The target is LpqN, a lipoprotein from Actinomycetes.

Target sequence: MFRFAVPTVLTAVLISGCAGTNGSTPAATSLPGFPAQPTSTSTTAPPSAKAAPDYQKLLVTADDLSDTEDTFHQQSVQSQPDGVPGASAFFVNDEDTRAISSVVLIYPDAATAAATLKQAQATLPSLVAGGTPQPIAVGSGGIVVRGAKPEEDKSVTLMFFTVDRALVRLEFQSAIGDPTTDQFVTNVGKMQAIALRTGLATAL

Starting sequence of the 76-residue minibinder: RRHRRPSRRNRNLVRLILRLLRRYLRHRGRLSSEEPRVLSLDEDVDVTVSRIPGTNRYTVSFTVDGDEYVFVLDIR

Co-folded model of the target and the binder:
């Protein structure tokens, strides 16, 4: 009595997950004079950062942003975003339900920063769905747009202002239907403006 | 002048102002003037800074949302 095993044709179907780029990274939003910044960015250290002033100290910190409602962590920080003098940082709360992007760009003079802000304003309708730009009493020329990024399923508040030769973009992300409060947005904008007013004088 | 604790709402802003003033005063070096200096940090935030004579300590005062704050900073 022999045992005969029939060979079974086993089709191994490899289930490829979503391969390729980080699919959770939102589409980059570009403004004239502002680098595109994904919501989550690994810090890539330049091989030799030489001679550039350290503008990262001008950024608000995770501790500045954190309160009893939300604790933020800095997920990334970058000098010279897209080769432009300045710094940027990305923050996420403990629950990963809120994110804050801060971009500070340093121009040769205040007139250049103001002109760049004006150019950035022209692109606002393409960046945030359903929002109308409104003035905000933060820095010089402060403007804010509240709306959504539907492709990312997020509520978004986007704020721009200048402080002397510095141009600031702040972006606040949260769940649809849970926009960042106006008070928090204004407070963060004021903190970033104050950091620039004290830091630009000493950084020079 | 009375030392006041920040309200919960103002806590982050007051804490940030103090951190930045310490950095500013450390980098600037000692103020040689006996007169108080006023630093305009925001439309609604002016900081008065004066050195306590013979020390590395500074009295700083400012108003946030109508609340007055006075602190003594030791700079070294």
């Amino acid at each position: 009595m022999f045992r005969f095993a029939v060979p079974t044709v086993l089709t191994a179907v490899l289930i490829s997950g979503c391969a390729g780029t980080n699919g959770s990274t939102p589409a980059a939003t570009s403004l004239p004079g502002f680098p595109a910044q994904p919501t989550s960015t690994s810090t890539t250290a330049p091989p030799s950062a030489k001679a550039a002033p350290d503008y990262q100290k001008l950024l608000v910190t995770a501790d500045d942003l954190s309160d009893t409602e939300d604790t933020f962590h800095q997920q990334s920080v970058q000098s010279q975003p897209d080769g432009v003098p300045g710094a940027s940082a990305f923050f996420v709360n403990d629950e990963d339900t809120r994110a804050i992007s801060s971009v500070v760009l340093i121009y040769p003079d205040a007139a250049t920063a103001a002109a760049t802000l004006k150019q950035a304003q022209a692109t606002l309708p393409s960046l945030v769905a359903g929002g109308t730009p409104q003035p905000i009493a933060v820095g010089s020329g402060g403007i804010v747009v509240r709306g959504a990024k539907p492709e990312e399923d997020k509520s978004v508040t986007l704020m721009f202002f200048t402080v002397d030769r510095a141009l600031v973009r702040l972006e606040f992300q949260s769940a649809i239907g849970d926009p960042t409060t106006d008070q928090f947005v204004t407070n963060v904008g004021k903190m970033q403006a104050i950091a620039l007013r004290t830091g630009l004088a000493t950084a020079l | 002048r009375r030392h006041r604790r920040p309200s919960r709402r103002n806590r982050n802003l007051v804490r940030l102002i103090l951190r930045l003033l310490r950095r500013y005063l450390r980098h600037r070096g000692r103020l040689s003037s006996e007169e108080p200096r006023v630093l305009s940090l925001d439309e609604d935030v002016d900081v008065t800074v004066s050195r306590i004579p013979g020390t590395n300590r500074y009295t700083v005062s400012f108003t946030v949302d109508g609340d007055e704050y006075v602190f003594v900073l030791d700079i070294r």

The site is mostly helical. One target stretch presents polar Q183, N187 and T198, basic K190 and R197, and nonpolar M191, I194 and A195. Another supplies acidic D63 and D64, and a loop contributes A137 to G139. The binder approaches with its first helix and first strand.

All structures and outcomes here come from computation, with no affinity measured. Each candidate is compared with the parent, the best design so far. Mutations are always in the binder.

## Candidate 1

Problem: What follows from R19Y and H27Y, both in the first helix?

Solution: The candidate ranks lower, and the parent stays. In the parent, R19 forms a salt bridge with target D64, and H27 rests against target T202. The candidate cannot be placed reliably, so its contacts are unknown. Tyrosine lacks the charge to pair with D64, a plausible cost, but either mutation could be responsible.

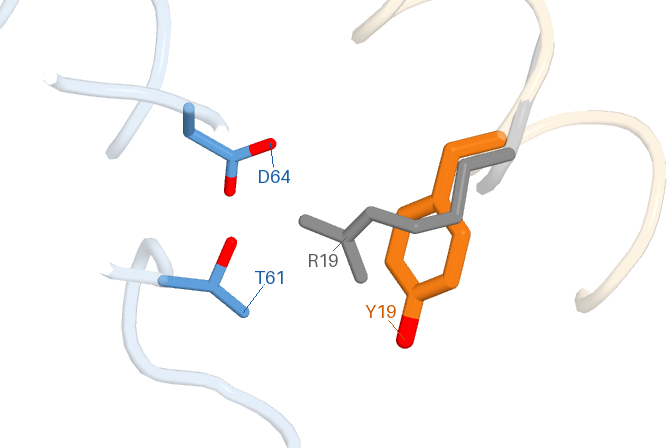
R19Y near target T61 and D64, with the variant laid onto the earlier pose, the old side chain gray, the new one orange and target residues blue. Dashes in these pictures mark polar contacts in a single prediction; some don't hold up in repeat predictions, and the text doesn't count them.

## Candidate 2

Problem: How does the binder fare with L13Q in the first helix and L41Q in the first strand?

Solution: It is a far poorer predicted binder, and the parent stays. The parent's L13 lies against target M191, while its L41 covers target I194 and T198 and makes a backbone hydrogen bond to R197. No trustworthy pose emerges for the candidate. Putting polar amides in place of both leucines probably weakens the nonpolar contact.

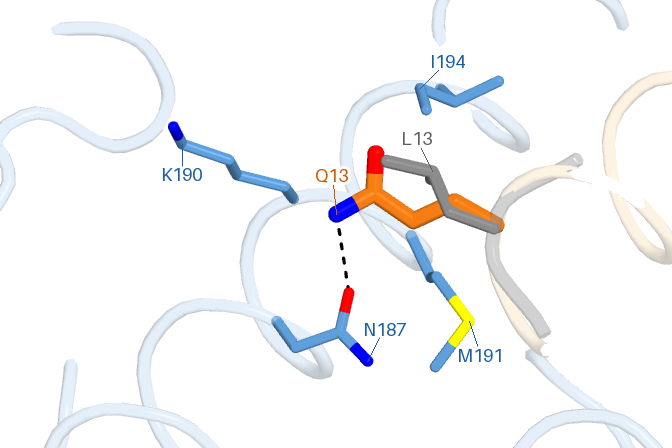
L13Q with target N187, K190, M191 and I194.

## Candidate 3

Problem: What happens with Y24L in the first helix and L41T in the first strand?

Solution: The pair is predicted to be harmful and is dropped. The parent's Y24 reaches target T202, and its L41 reaches I194 and T198. Both replacements are smaller and may fall short, though the candidate's pose is too uncertain to tell.

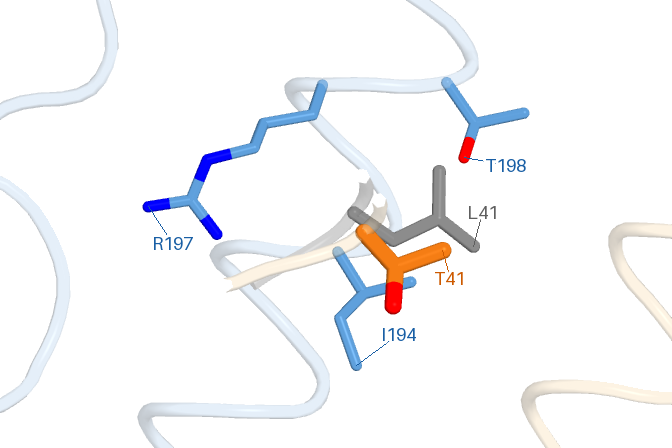
L41T with target I194, R197 and T198.

## Candidate 4

Problem: What is the effect of I75A, in the binder's tail?

Solution: It is predicted to be harmless, with no gain, so the parent stays. Neither side chain touches the target consistently, which fits the result. Elsewhere, binder R9 gains a backbone hydrogen bond to target N187 and binder D42 a salt bridge to target K190, while binder R23 loses its bond to target K57.

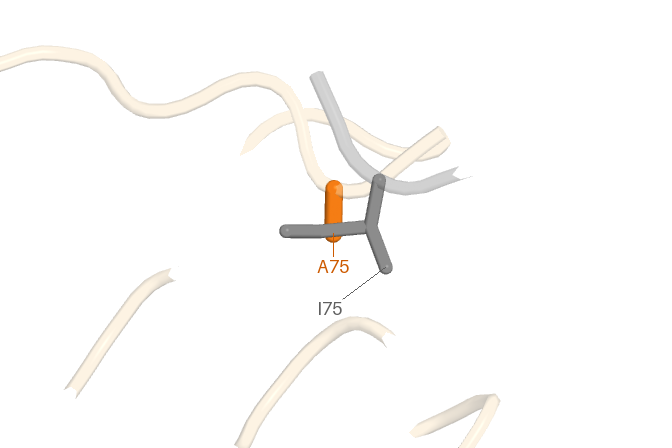
I75A, with no target residue close enough to draw.

## Candidate 5

Problem: How do R9E and R15Y, both in the first helix, affect the design?

Solution: The modelled interface holds about level, and the parent stays. Binder R9 leans on target Q183, whereas E9 only grazes Q183 and N187. Binder R15 hydrogen-bonds to the backbone of target D63, whereas Y15 finds no lasting partner. These arginine contacts seem dispensable, unless the two mutations offset each other.

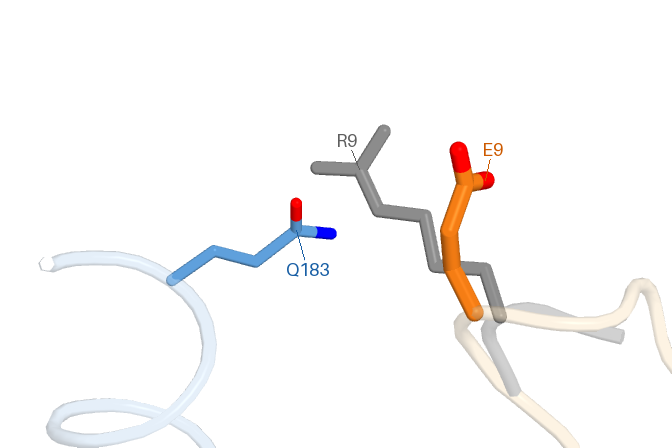
R9E beside target Q183.

## Candidate 6

Problem: What comes of D42T in the first strand and E43Q in the adjoining loop?

Solution: The modelled interface deteriorates, so neither is kept. Binder T42 still touches target I194 but lacks the salt bridge D42 makes with target R197, and binder L41 loses contact with target T198. Binder Q43 bonds to the backbone of target G139, where E43 has no steady partner. Removing acids beside a basic patch may cost more than that bond returns.

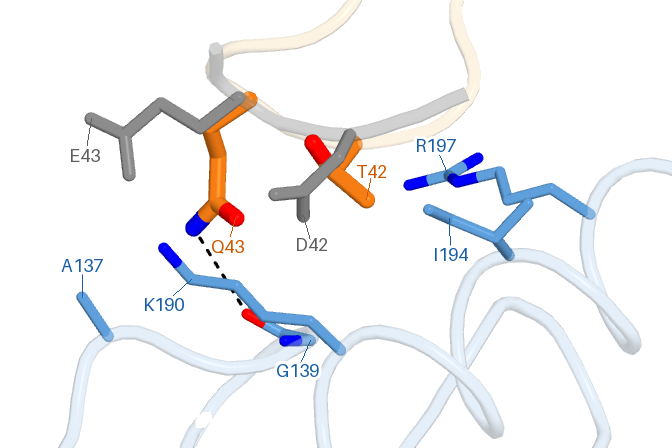
D42T and E43Q with target A137, G139, K190, I194 and R197.

## Candidate 7

Problem: What do L20Q in the first helix and E43P in the loop do?

Solution: The candidate ranks higher and becomes the parent. Binder L20 lies against target I194, A195 and T198. Q20 keeps the latter two and adds a hydrogen bond to T198, whose hydroxyl suits an amide better than a leucine. Binder P43 only brushes target R197, though proline may stiffen the loop. Binder R9 also gains a backbone bond to target N187. Neither mutation can be credited alone.

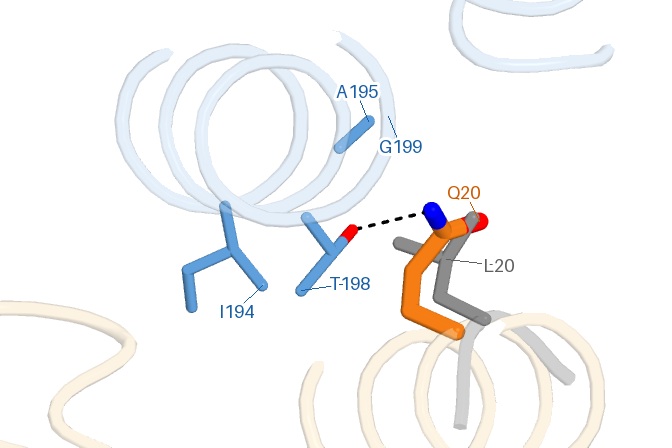
L20Q with target I194, A195, T198 and G199.

## Candidate 8

Problem: Where do N12L in the first helix and L41W in the first strand leave the design?

Solution: It ranks about the same, and the parent stays. Binder N12 hydrogen-bonds to the backbone of target D64 and S66 and touches M191. L12 trades those bonds for packing against target L65, D67 and F184, still touching M191. Binder W41 preserves the leucine's contacts with target I194 and R197 and also reaches T198. Added packing may compensate for the lost bonds.

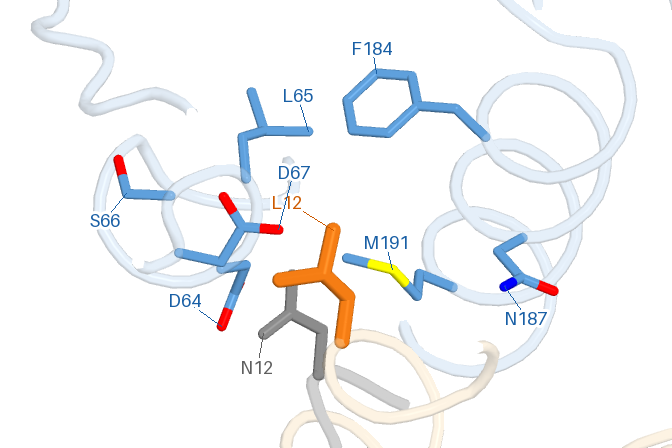
N12L with target D64, L65, S66, D67, F184, N187 and M191.

## Candidate 9

Problem: What does L16H, midway along the first helix, do?

Solution: It is predicted to be helpful and is carried forward. Like the leucine, H16 nestles against target D64, M191 and I194, but it also hydrogen-bonds to D64 and the backbone of M191. A ring with polar nitrogens seems well matched to this border between acidic and nonpolar surface. Binder N10 also gains a bond to target Q183, and binder D42 a contact with target K190.

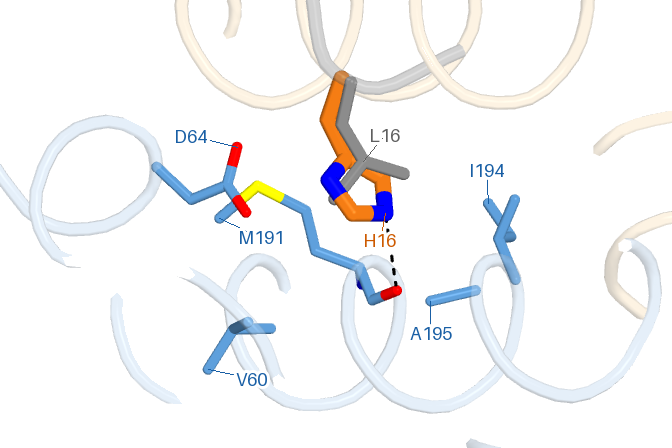
L16H with target V60, D64, M191, I194 and A195.

## Candidate 10

Problem: How does R9N, early in the first helix, fare?

Solution: The ranking is essentially unchanged, so the parent stays. N9 gives up the arginine's contact with target Q183 but keeps the backbone hydrogen bond to N187, which needs no particular side chain. Binder R8 picks up a salt bridge with target D67.

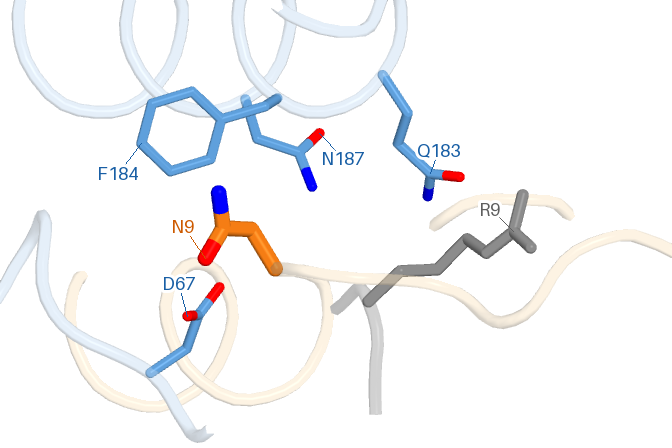
R9N with target D67, Q183, F184 and N187.

## Candidate 11

Problem: What is the result of L41A in the first strand?

Solution: This is a poorer predicted binder, and the leucine stays. Binder L41 covers target I194 and T198 and bonds through its backbone to R197, while A41 holds no steady contact. Binder D42 also loses target K190, and binder N10 loses target Q183. Nonpolar bulk at position 41 appears to anchor the strand, consistent with the results for candidates carrying glutamine, threonine or tryptophan there.

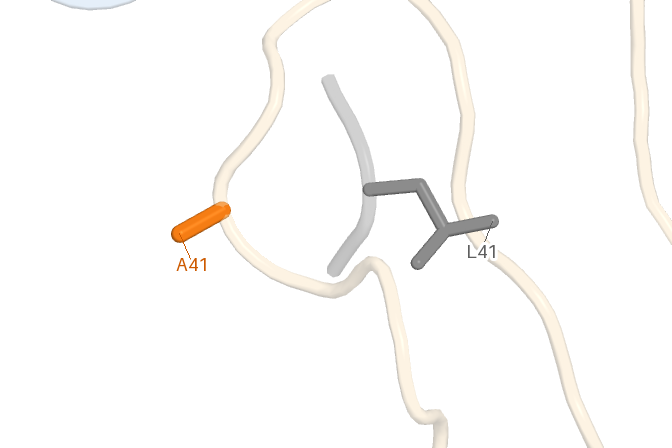
L41A, with the old binder laid onto the new pose and no target residue close enough to draw.

## Candidate 12

Problem: What happens when R9E in the first helix is paired with L31Y in a loop?

Solution: The modelled interface improves, and both mutations enter the parent. Binder E9, like R9, touches target Q183 and makes a backbone bond to N187. Position 31 has no regular target contact before or after. The contacts do not explain the gain, and R9E brought none alongside R15Y in an earlier parent.

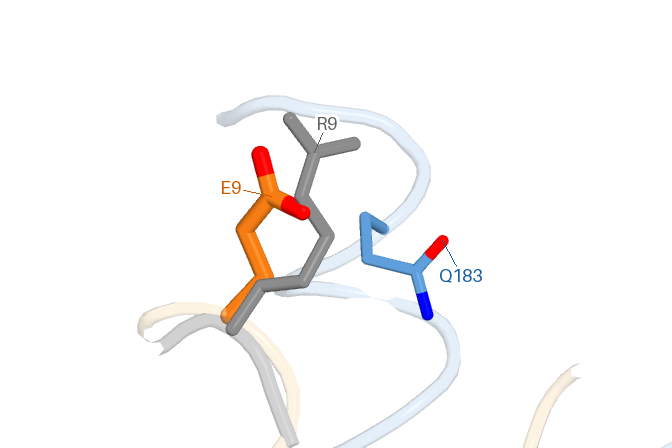
R9E next to target Q183.

## Candidate 13

Problem: How does the design respond to N10H in the first helix and S33A in a loop?

Solution: It ranks lower, and the parent stays. Binder N10 hydrogen-bonds to target Q183 and N187, whereas H10 scarcely reaches N187. Binder D65 also loses its bond to target Q183. Position 33 makes no steady contact either way, so the likelier cause is losing a compact amide that pairs with the target's amides.

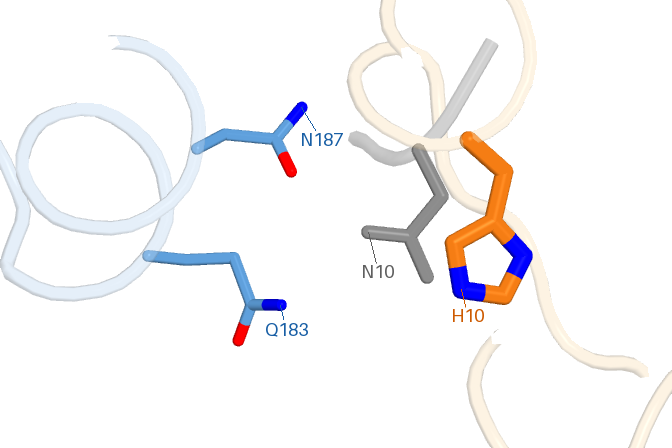
N10H with target Q183 and N187.

## Candidate 14

Problem: What about R28V in the first helix, S40P in the first strand and R76S in the tail?

Solution: Together they are predicted to be harmless but no help, and none is kept. Binder positions 28 and 76 do not engage the target, and both S40 and P40 merely skim target R197. Binder R15 loses a salt bridge with target D63 at little apparent cost.

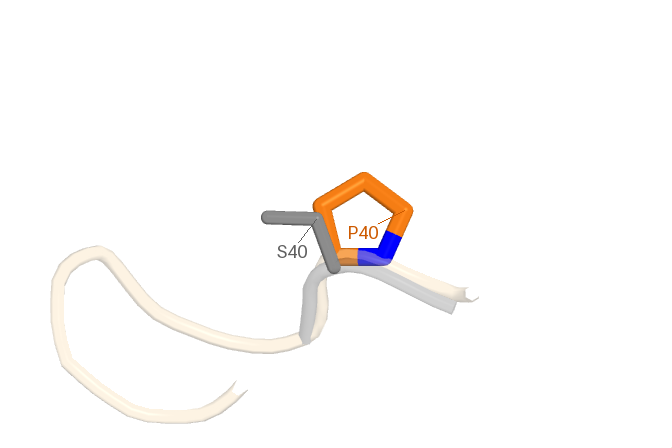
S40P, with no target residue close enough to draw.

## Candidate 15

Problem: What follows from N12V in the first helix, D42E in the first strand and V45A in the second?

Solution: The modelled interface deteriorates sharply, and the parent stays. Binder V12 touches target D64 and M191 but loses the asparagine's bonds to the backbone of D64 and S66. The longer E42 shifts its salt bridge from target K190 to R197 and also reaches G139 and A193. Position 45 has no steady contact either way. Binder L13 loses target N187 and K190, and binder D65 loses target Q183. Valine may lack the compensating reach of leucine at position 12, but no mutation is isolated here.

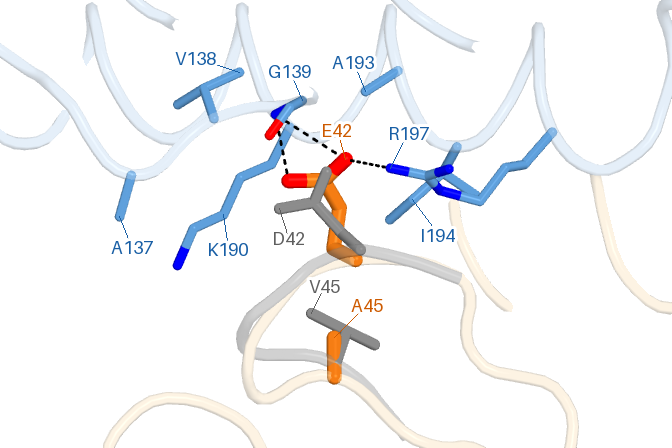
D42E and V45A with target A137, V138, G139, K190, A193, I194 and R197.

## Candidate 16

Problem: What does Q20Y in the first helix do?

Solution: It is predicted to be harmful, so glutamine stays. Binder Q20 fits against target I194, A195 and T198 and hydrogen-bonds to T198. Y20 retains only the packing with T198. Binder I17 loses target I194 and binder Y24 loses target T198, despite new polar contacts elsewhere. The ring may be too bulky for the helix to sit closely.

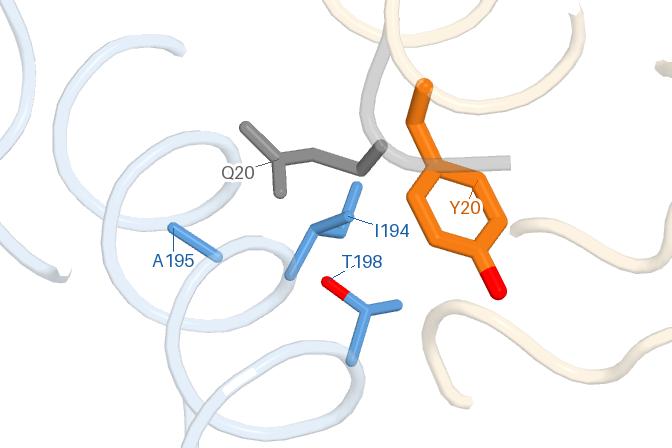
Q20Y with target I194, A195 and T198.

## Candidate 17

Problem: How does R28V in the first helix fare with E34G and E35V in the following loop?

Solution: The candidate is a better predicted binder, and all three are kept. None of these positions contacts the target steadily, before or after. Binder D42 gains contact with target V138 and binder P43 a backbone bond to target K190, while binder D44 loses its salt bridge with K190. The effect may be indirect, through loop shape or charge, and R28V gave no gain with its earlier partners.

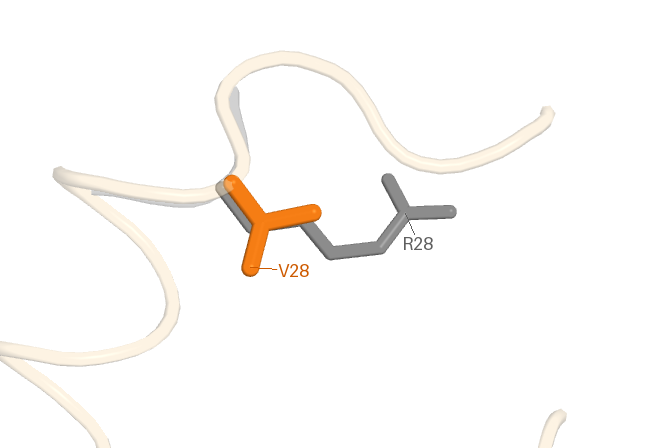
R28V, with no target residue close enough to draw.

## The resulting design

Candidate 17 is the best overall, ranking far above the start with a confidently predicted interface. It carries R9E, L16H, L20Q, R28V, L31Y, E34G, E35V and E43P.

Final sequence: RRHRRPSRENRNLVRHILRQLRRYLRHVGRYSSGVPRVLSLDPDVDVTVSRIPGTNRYTVSFTVDGDEYVFVLDIR

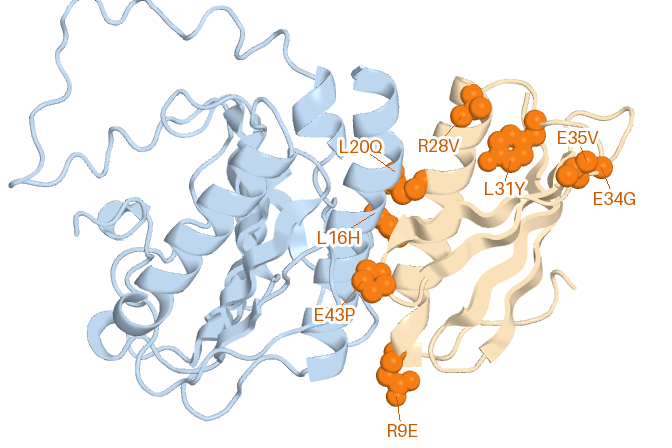
The final complex, with the target pale blue, the binder pale orange and side chains that differ from the start as orange spheres.

## What the target wants

The predictions favor a helix and strand that cover target M191, I194 and T198 while satisfying nearby polar groups. The clearest evidence is for binder histidine at 16, bonding to target D64 and M191, glutamine rather than tyrosine at 20, bonding to target T198, and a large nonpolar side chain at 41.

With less certainty, they favor binder asparagines at 10 and 12 for target Q183, N187 and the backbone of D64 and S66, and leucine at 13 against the target helix. They also favor binder arginine at 19 opposite target D64, and aspartate at 42 near target K190 and R197. Binder position 9 tolerates varied polar side chains.

The predictions argue against shrinking binder position 41 or putting a bulky ring at 20. They also suggest caution in removing the polar pairings at 10, 19 and 42, or the bonds at 12 without packing to replace them.